Designing an antibody Fv against the Nesterenkonia ribonuclease P protein component

This site asks one binder to handle two kinds of chemistry: a loop crowded with acidic side chains, and a hydrophobic patch, bordered by basic residues, where a strand lies near a helix. The target is the protein component of ribonuclease P from Nesterenkonia. All structures and binding effects here are computed in silico, not measured.

Target sequence: MLPRDHRLTASRDFGAVMRRGARAGGSAVVVTVLFRQTEPDTERDAEPAPWRGGLIVSKAVGNAVVRHRTQRRLRHILAELMAEPGLIPEGVGVDVVVRALQQVPETSHEELLGEVRSGIRRAVKKARRHLERTDA

Starting Fv: VH: EVQLQQSGAELVRAGSSVKMSCKASGYNFEVSVMNWVKQRPGQGLEWIGYIQIFFDKTKYNEKFKGKTTLTVDKSSSTAYMQLRSLTSEDSAVYFCARFSNLSTRGDGFYWGQGTTLTVSS VL: DIQMTQTTSSLSASLGDRVTISCRASQDISKYLNWYQQKPDGTVKLLIYYASKLGSGVPSRFSGSGSGTDYSLTISNLEQEDIATYFCQQVYSLPYTFGGGTKLEIK

Numbering runs sequentially along each chain, not by an antibody scheme. At the start, heavy-chain F54 and F55 cover the target's patch of F35, P89, V92, V124 and L131. Heavy-chain V31, V33, Q52 and R98 hold the target's E90, while the light chain meets the long loop running from T38 to E47. Each mutant is built on the working design, meaning the best so far, and compared with it.

Applied to the starting design, heavy-chain V33T+F55D+R98N is predicted to disfavor binding strongly. No reliable pose emerges. Previously, V33 and R98 held the target's E90, and F55 lay against its F35, V92, R128 and L131. Putting a carboxylate on that greasy surface and removing a salt bridge both look costly, but their effects cannot be separated.

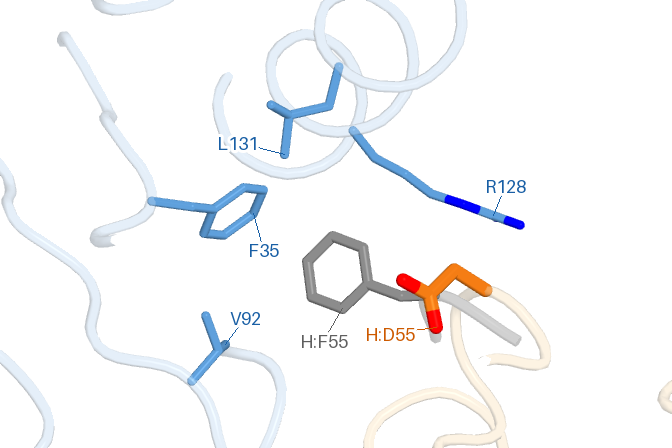
Heavy-chain F55D, overlaid on the earlier pose, with the old side chain gray, the new one orange and target F35, V92, R128 and L131 blue. These views use one predicted model apiece and draw its polar contacts as dashes; the discussion ignores those that don't recur across predictions.

The heavy-chain T58I+N101P+L102R mutant's predicted affinity increases greatly, making it the working design. The pose shifts, and position 102 in CDR-H3 leaves the target's P50 to graze R44, D45 and P48. Neither I58 nor P101 makes lasting contact, so the contacts explain little. Proline may stiffen CDR-H3, and arginine may suit the acidic surroundings.

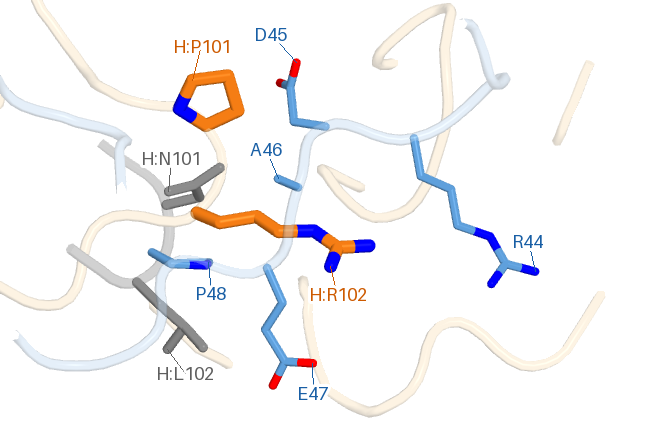
Heavy-chain L102R and N101P near target R44 through P48, with the old binder overlaid on the new pose.

Think of heavy-chain K59N plus light-chain Y92D+L94Y as a predicted downgrade to binding. In CDR-L3, D92 gains a salt bridge to the target's R44 and Y94 rests on its E43. Heavy-chain position 59, however, loses its salt bridge to the target's D41, which may outweigh those gains.

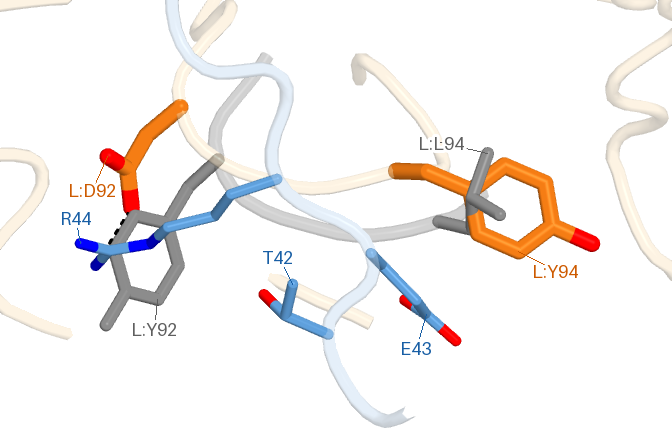
Light-chain L94Y and Y92D beside target T42, E43 and R44.

With heavy-chain V31P plus light-chain Y32F, affinity is expected to decrease. Proline in CDR-H1 keeps the backbone hydrogen bond to the target's E90 but touches only G86, where valine also covered I88 and P89. Light-chain F32 settles against the target's A46 and E47, apparently without making up the difference.

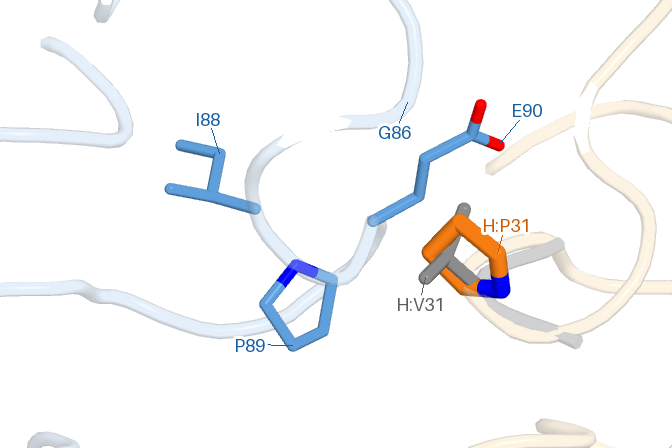
Heavy-chain V31P beside target G86, I88, P89 and E90.

Applied to the working design, heavy-chain F55I plus light-chain Y92D is predicted to be binding-neutral and is not kept. Isoleucine loses the target's P89 but still covers F35, V92 and L131, suggesting that an aliphatic side chain can serve here. Light-chain D92 again pairs with the target's R44, with no net benefit.

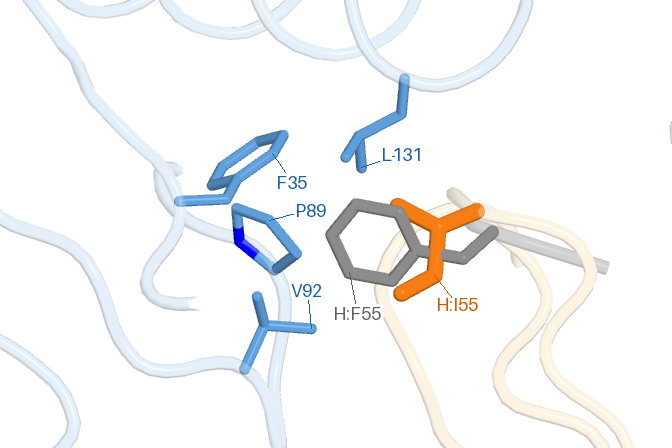
Heavy-chain F55I beside target F35, P89, V92 and L131.

The heavy-chain P101E mutant's computed affinity falls sharply. Glutamate forms a salt bridge with the target's R44, where proline had no stable contact, but the pose moves and heavy-chain F55 loses the target's P89. Proline's value is probably conformational, and an added acid may also sit poorly near so many target carboxylates.

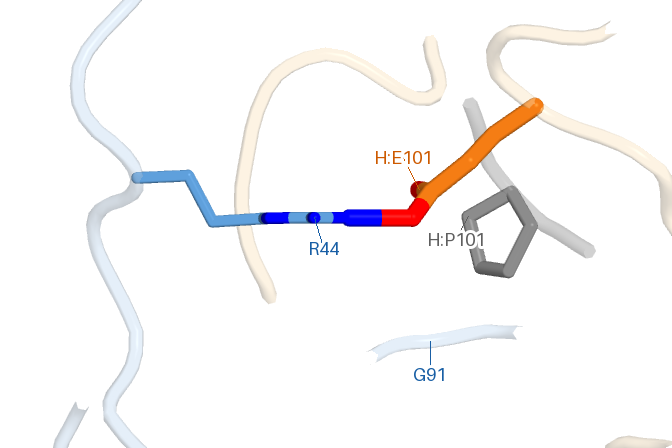
Heavy-chain P101E near target R44 and G91, with the old binder overlaid on the new pose.

Think of heavy-chain V33I as a modelled upgrade to binding, which is carried forward. Valine only grazed the target's E90, whereas isoleucine presses against both P40 and E90 and restores a backbone hydrogen bond to E90. The extra carbon seems to fill a gap between the two target loops. Heavy-chain Y50 also gains the target's P40, and heavy-chain K59 pairs with its E39.

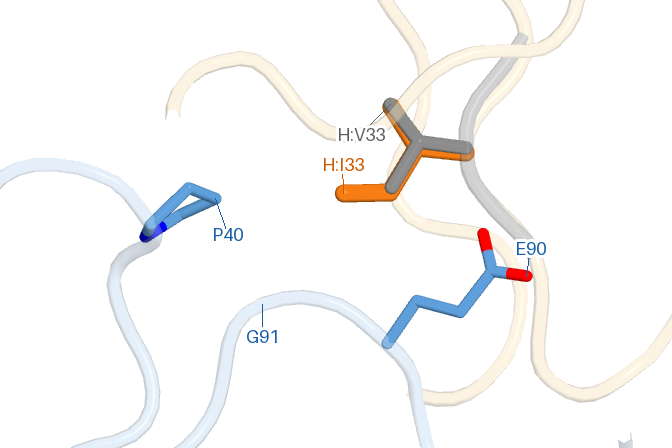
Heavy-chain V33I beside target P40, E90 and G91.

In the event of heavy-chain K57L+P101N+R102L, predicted affinity decreases. Position 57 trades a salt bridge with the target's E39 for contact with T38. N101 still touches the target's P40, and L102 lies against its P48, G91 and V92. Losing the proline and two positive charges beside an acidic loop plausibly costs more than this packing returns.

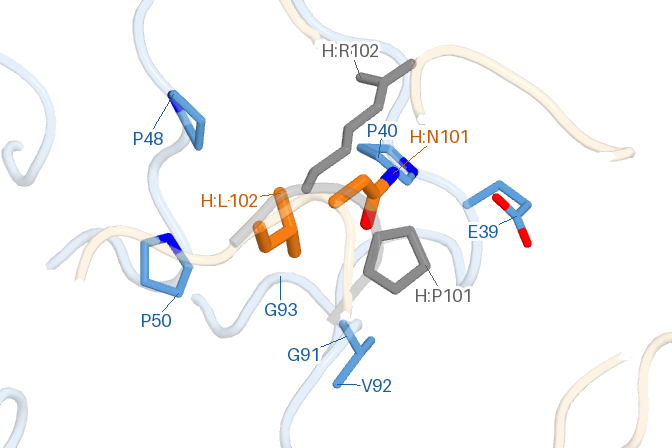
Heavy-chain R102L and P101N near target E39, P40, P48, G91 and V92, with the old binder overlaid on the new pose.

Applied to the working design, light-chain K53G is computed to be binding-neutral and is left out. This CDR-L2 position loses its salt bridge to the target's E47 and gains nothing in exchange. The pair is probably exposed enough that water competes well for both charges.

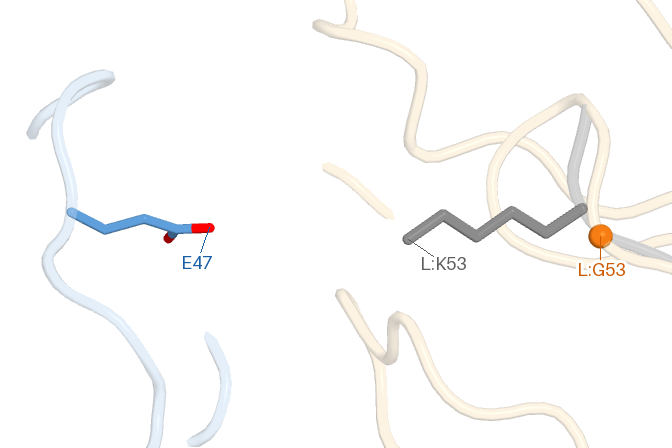
Light-chain K53G beside target E47.

The heavy-chain Q52F mutant's predicted affinity decreases. Glutamine in CDR-H2 donated a hydrogen bond to the backbone of the target's E90, while phenylalanine contacts T38, P40, P89 and V92. Despite that added packing, the ring may be too bulky or too nonpolar for a spot lined by target backbone.

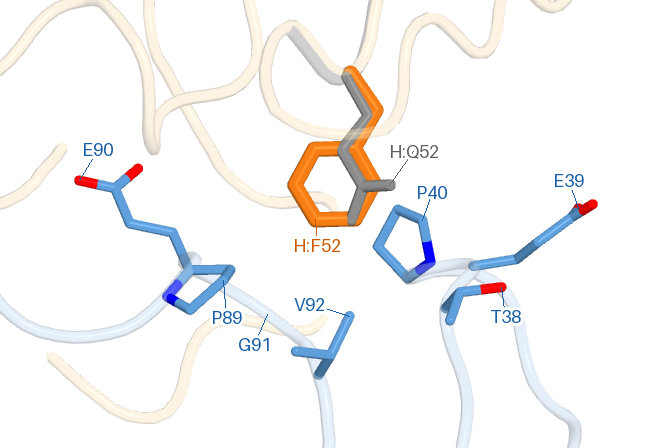
Heavy-chain Q52F among target T38, P40, P89, E90 and V92.

Think of heavy-chain S32A+Y50F as a neutral change in modelled binding, so the working design stands. Position 32 still just brushes the target's E90 and position 50 still rests on its P40, suggesting that neither hydroxyl matters much. Heavy-chain Q52 loses its hydrogen bond here too, so that bond alone may not explain the previous result.

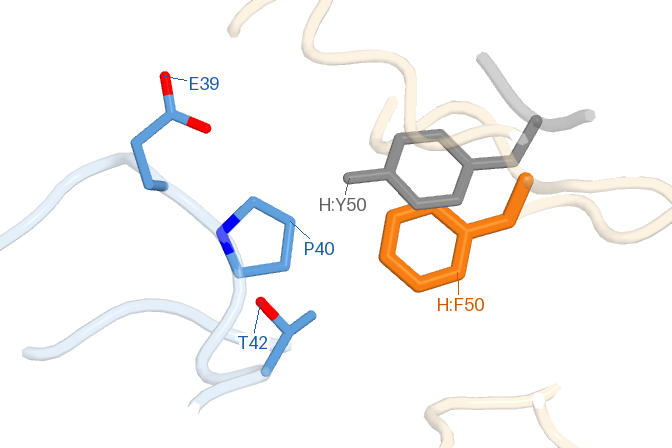
Heavy-chain Y50F beside target E39, P40 and T42.

With heavy-chain K57N plus light-chain Y96F, affinity is expected to increase, and both substitutions are adopted. Heavy-chain N57 touches the target's E39 without the former salt bridge, and light-chain F96 meets its T42, where tyrosine only skimmed D41. Heavy-chain R102 now hydrogen-bonds to the target's D41 backbone, and heavy-chain S100 to its E90. Better seating of CDR-H3 may be the benefit, though neither substitution can be credited alone.

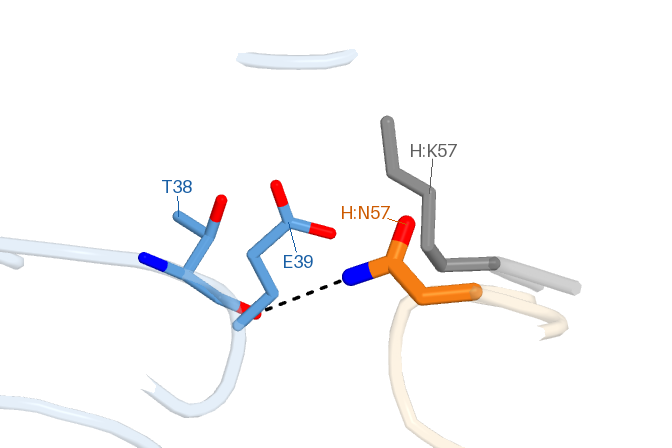
Heavy-chain K57N beside target T38 and E39.

Applied to the working design, heavy-chain R102N plus light-chain S93R is predicted to disfavor binding. Heavy-chain R102 bonded to the backbone of the target's D41, T42 and R44, whereas the shorter asparagine merely touches P40. Light-chain R93 only grazes the target's T42 and E43. The lost hydrogen bonds look like the main cost.

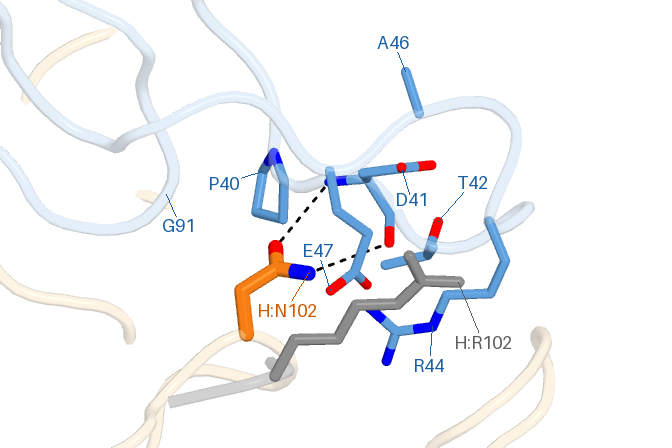
Heavy-chain R102N near target P40, D41, T42 and R44.

The heavy-chain R102Y mutant's modelled affinity drops steeply. Tyrosine lies against the target's P40, R44 and G91 but makes none of arginine's backbone hydrogen bonds, and heavy-chain S100 loses its bond to the target's E90. This single substitution suggests that size is not enough: a guanidinium group can donate to several carbonyls at once while complementing the loop's charge.

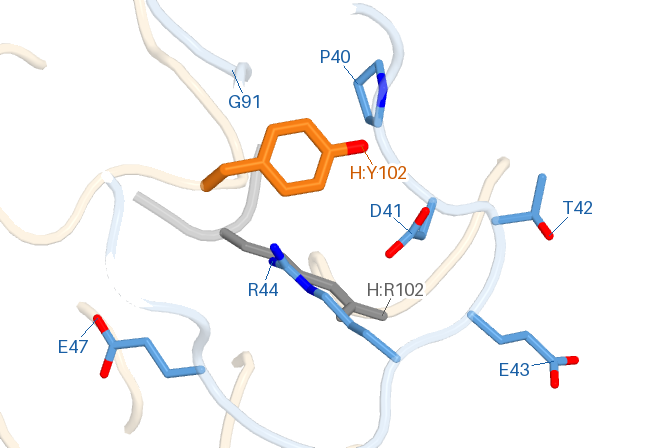
Heavy-chain R102Y among target P40, D41, T42, R44 and G91.

Think of heavy-chain F54I+R102Y+T104R as a large predicted downgrade. The pose shifts, I54 loses the target's V124, and Y102 bonds to the backbone of its E39 instead of arginine's partners. R104 gains the target's E47, P48 and P50, without a rescue. Since R102Y alone is already so costly in the model, the other two substitutions are hard to judge.

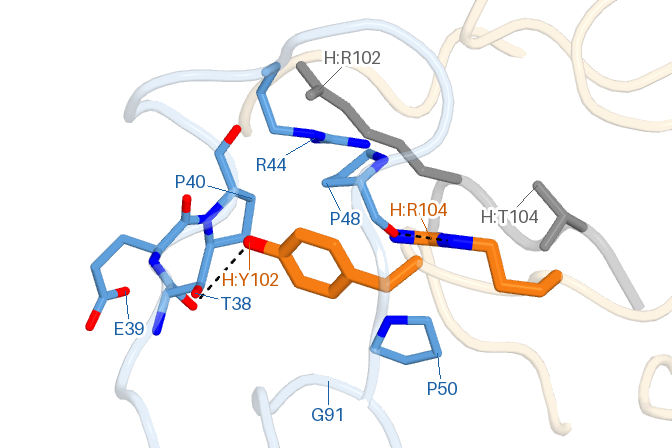
Heavy-chain R102Y and T104R near target T38, E39, P40, R44, P48 and P50.

In the event of heavy-chain P101D, computed affinity decreases greatly. Contact with the target's P40 gives way to a backbone hydrogen bond with its R44. Next door, heavy-chain R102 loses its D41 bond and T42 packing, and sits near the target's like-charged R44. As with glutamate, replacing proline with an acid seems to unsettle how CDR-H3 docks.

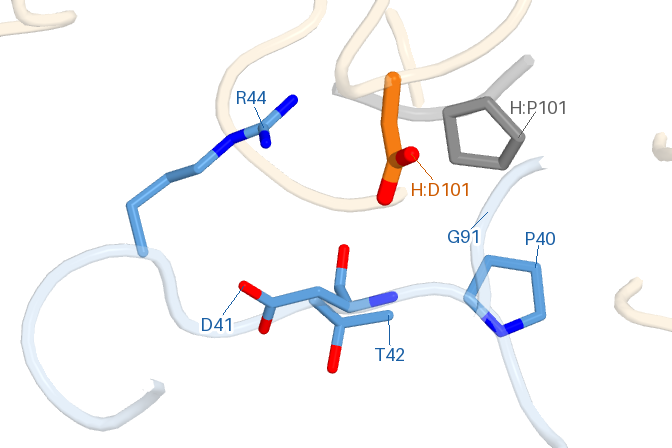
Heavy-chain P101D near target P40, D41, T42 and R44.

Applied to the working design, light-chain S93R is predicted to favor binding and is kept. Serine hardly reached the target's T42, while arginine hydrogen-bonds to the E43 backbone and forms a salt bridge with D45. Heavy-chain P101 and light-chain L94 also close onto the target's T42. This points to R102N as the liability in the earlier pairing.

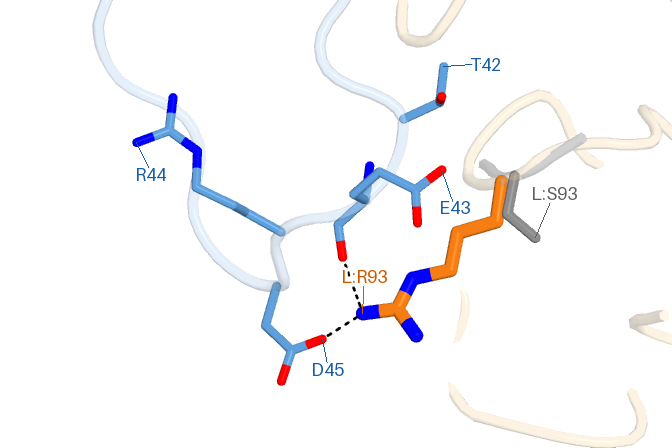
Light-chain S93R beside target T42, E43, R44 and D45.

That mutant is the best overall, with a confidently modelled interface and predicted binding far better than the start. It carries heavy-chain V33I+K57N+T58I+N101P+L102R and light-chain S93R+Y96F.

Final Fv: VH: EVQLQQSGAELVRAGSSVKMSCKASGYNFEVSIMNWVKQRPGQGLEWIGYIQIFFDNIKYNEKFKGKTTLTVDKSSSTAYMQLRSLTSEDSAVYFCARFSPRSTRGDGFYWGQGTTLTVSS VL: DIQMTQTTSSLSASLGDRVTISCRASQDISKYLNWYQQKPDGTVKLLIYYASKLGSGVPSRFSGSGSGTDYSLTISNLEQEDIATYFCQQVYRLPFTFGGGTKLEIK

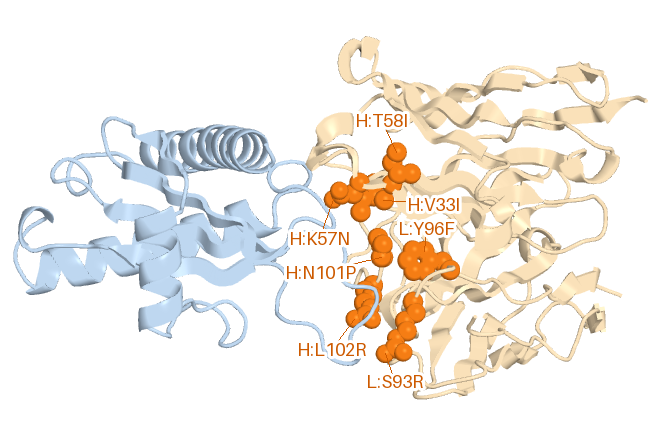
The final complex, with the target pale blue, the binder pale orange and side chains that differ from the start as orange spheres.

For the target's acidic loop, the predictions favor arginines that reach its backbone, at heavy-chain 102 and light-chain 93, supported by proline at heavy-chain 101. Around the target's E90, they favor isoleucine at heavy-chain 33 and glutamine at 52, with V31 and R98 retained, although those two are never varied alone. The hydrophobic patch is covered by heavy-chain F54 and F55, and isoleucine appears tolerable at 55.

The predictions argue against acids at heavy-chain 101, aromatics at 52, replacing R102 and, less certainly, charge at 55. They also give little reason to chase every salt bridge: the one from light-chain K53 is dispensable, and pairs with the target's R44 never come with a net gain. Arginine here seems most useful when its charge comes with hydrogen bonds to the loop's backbone.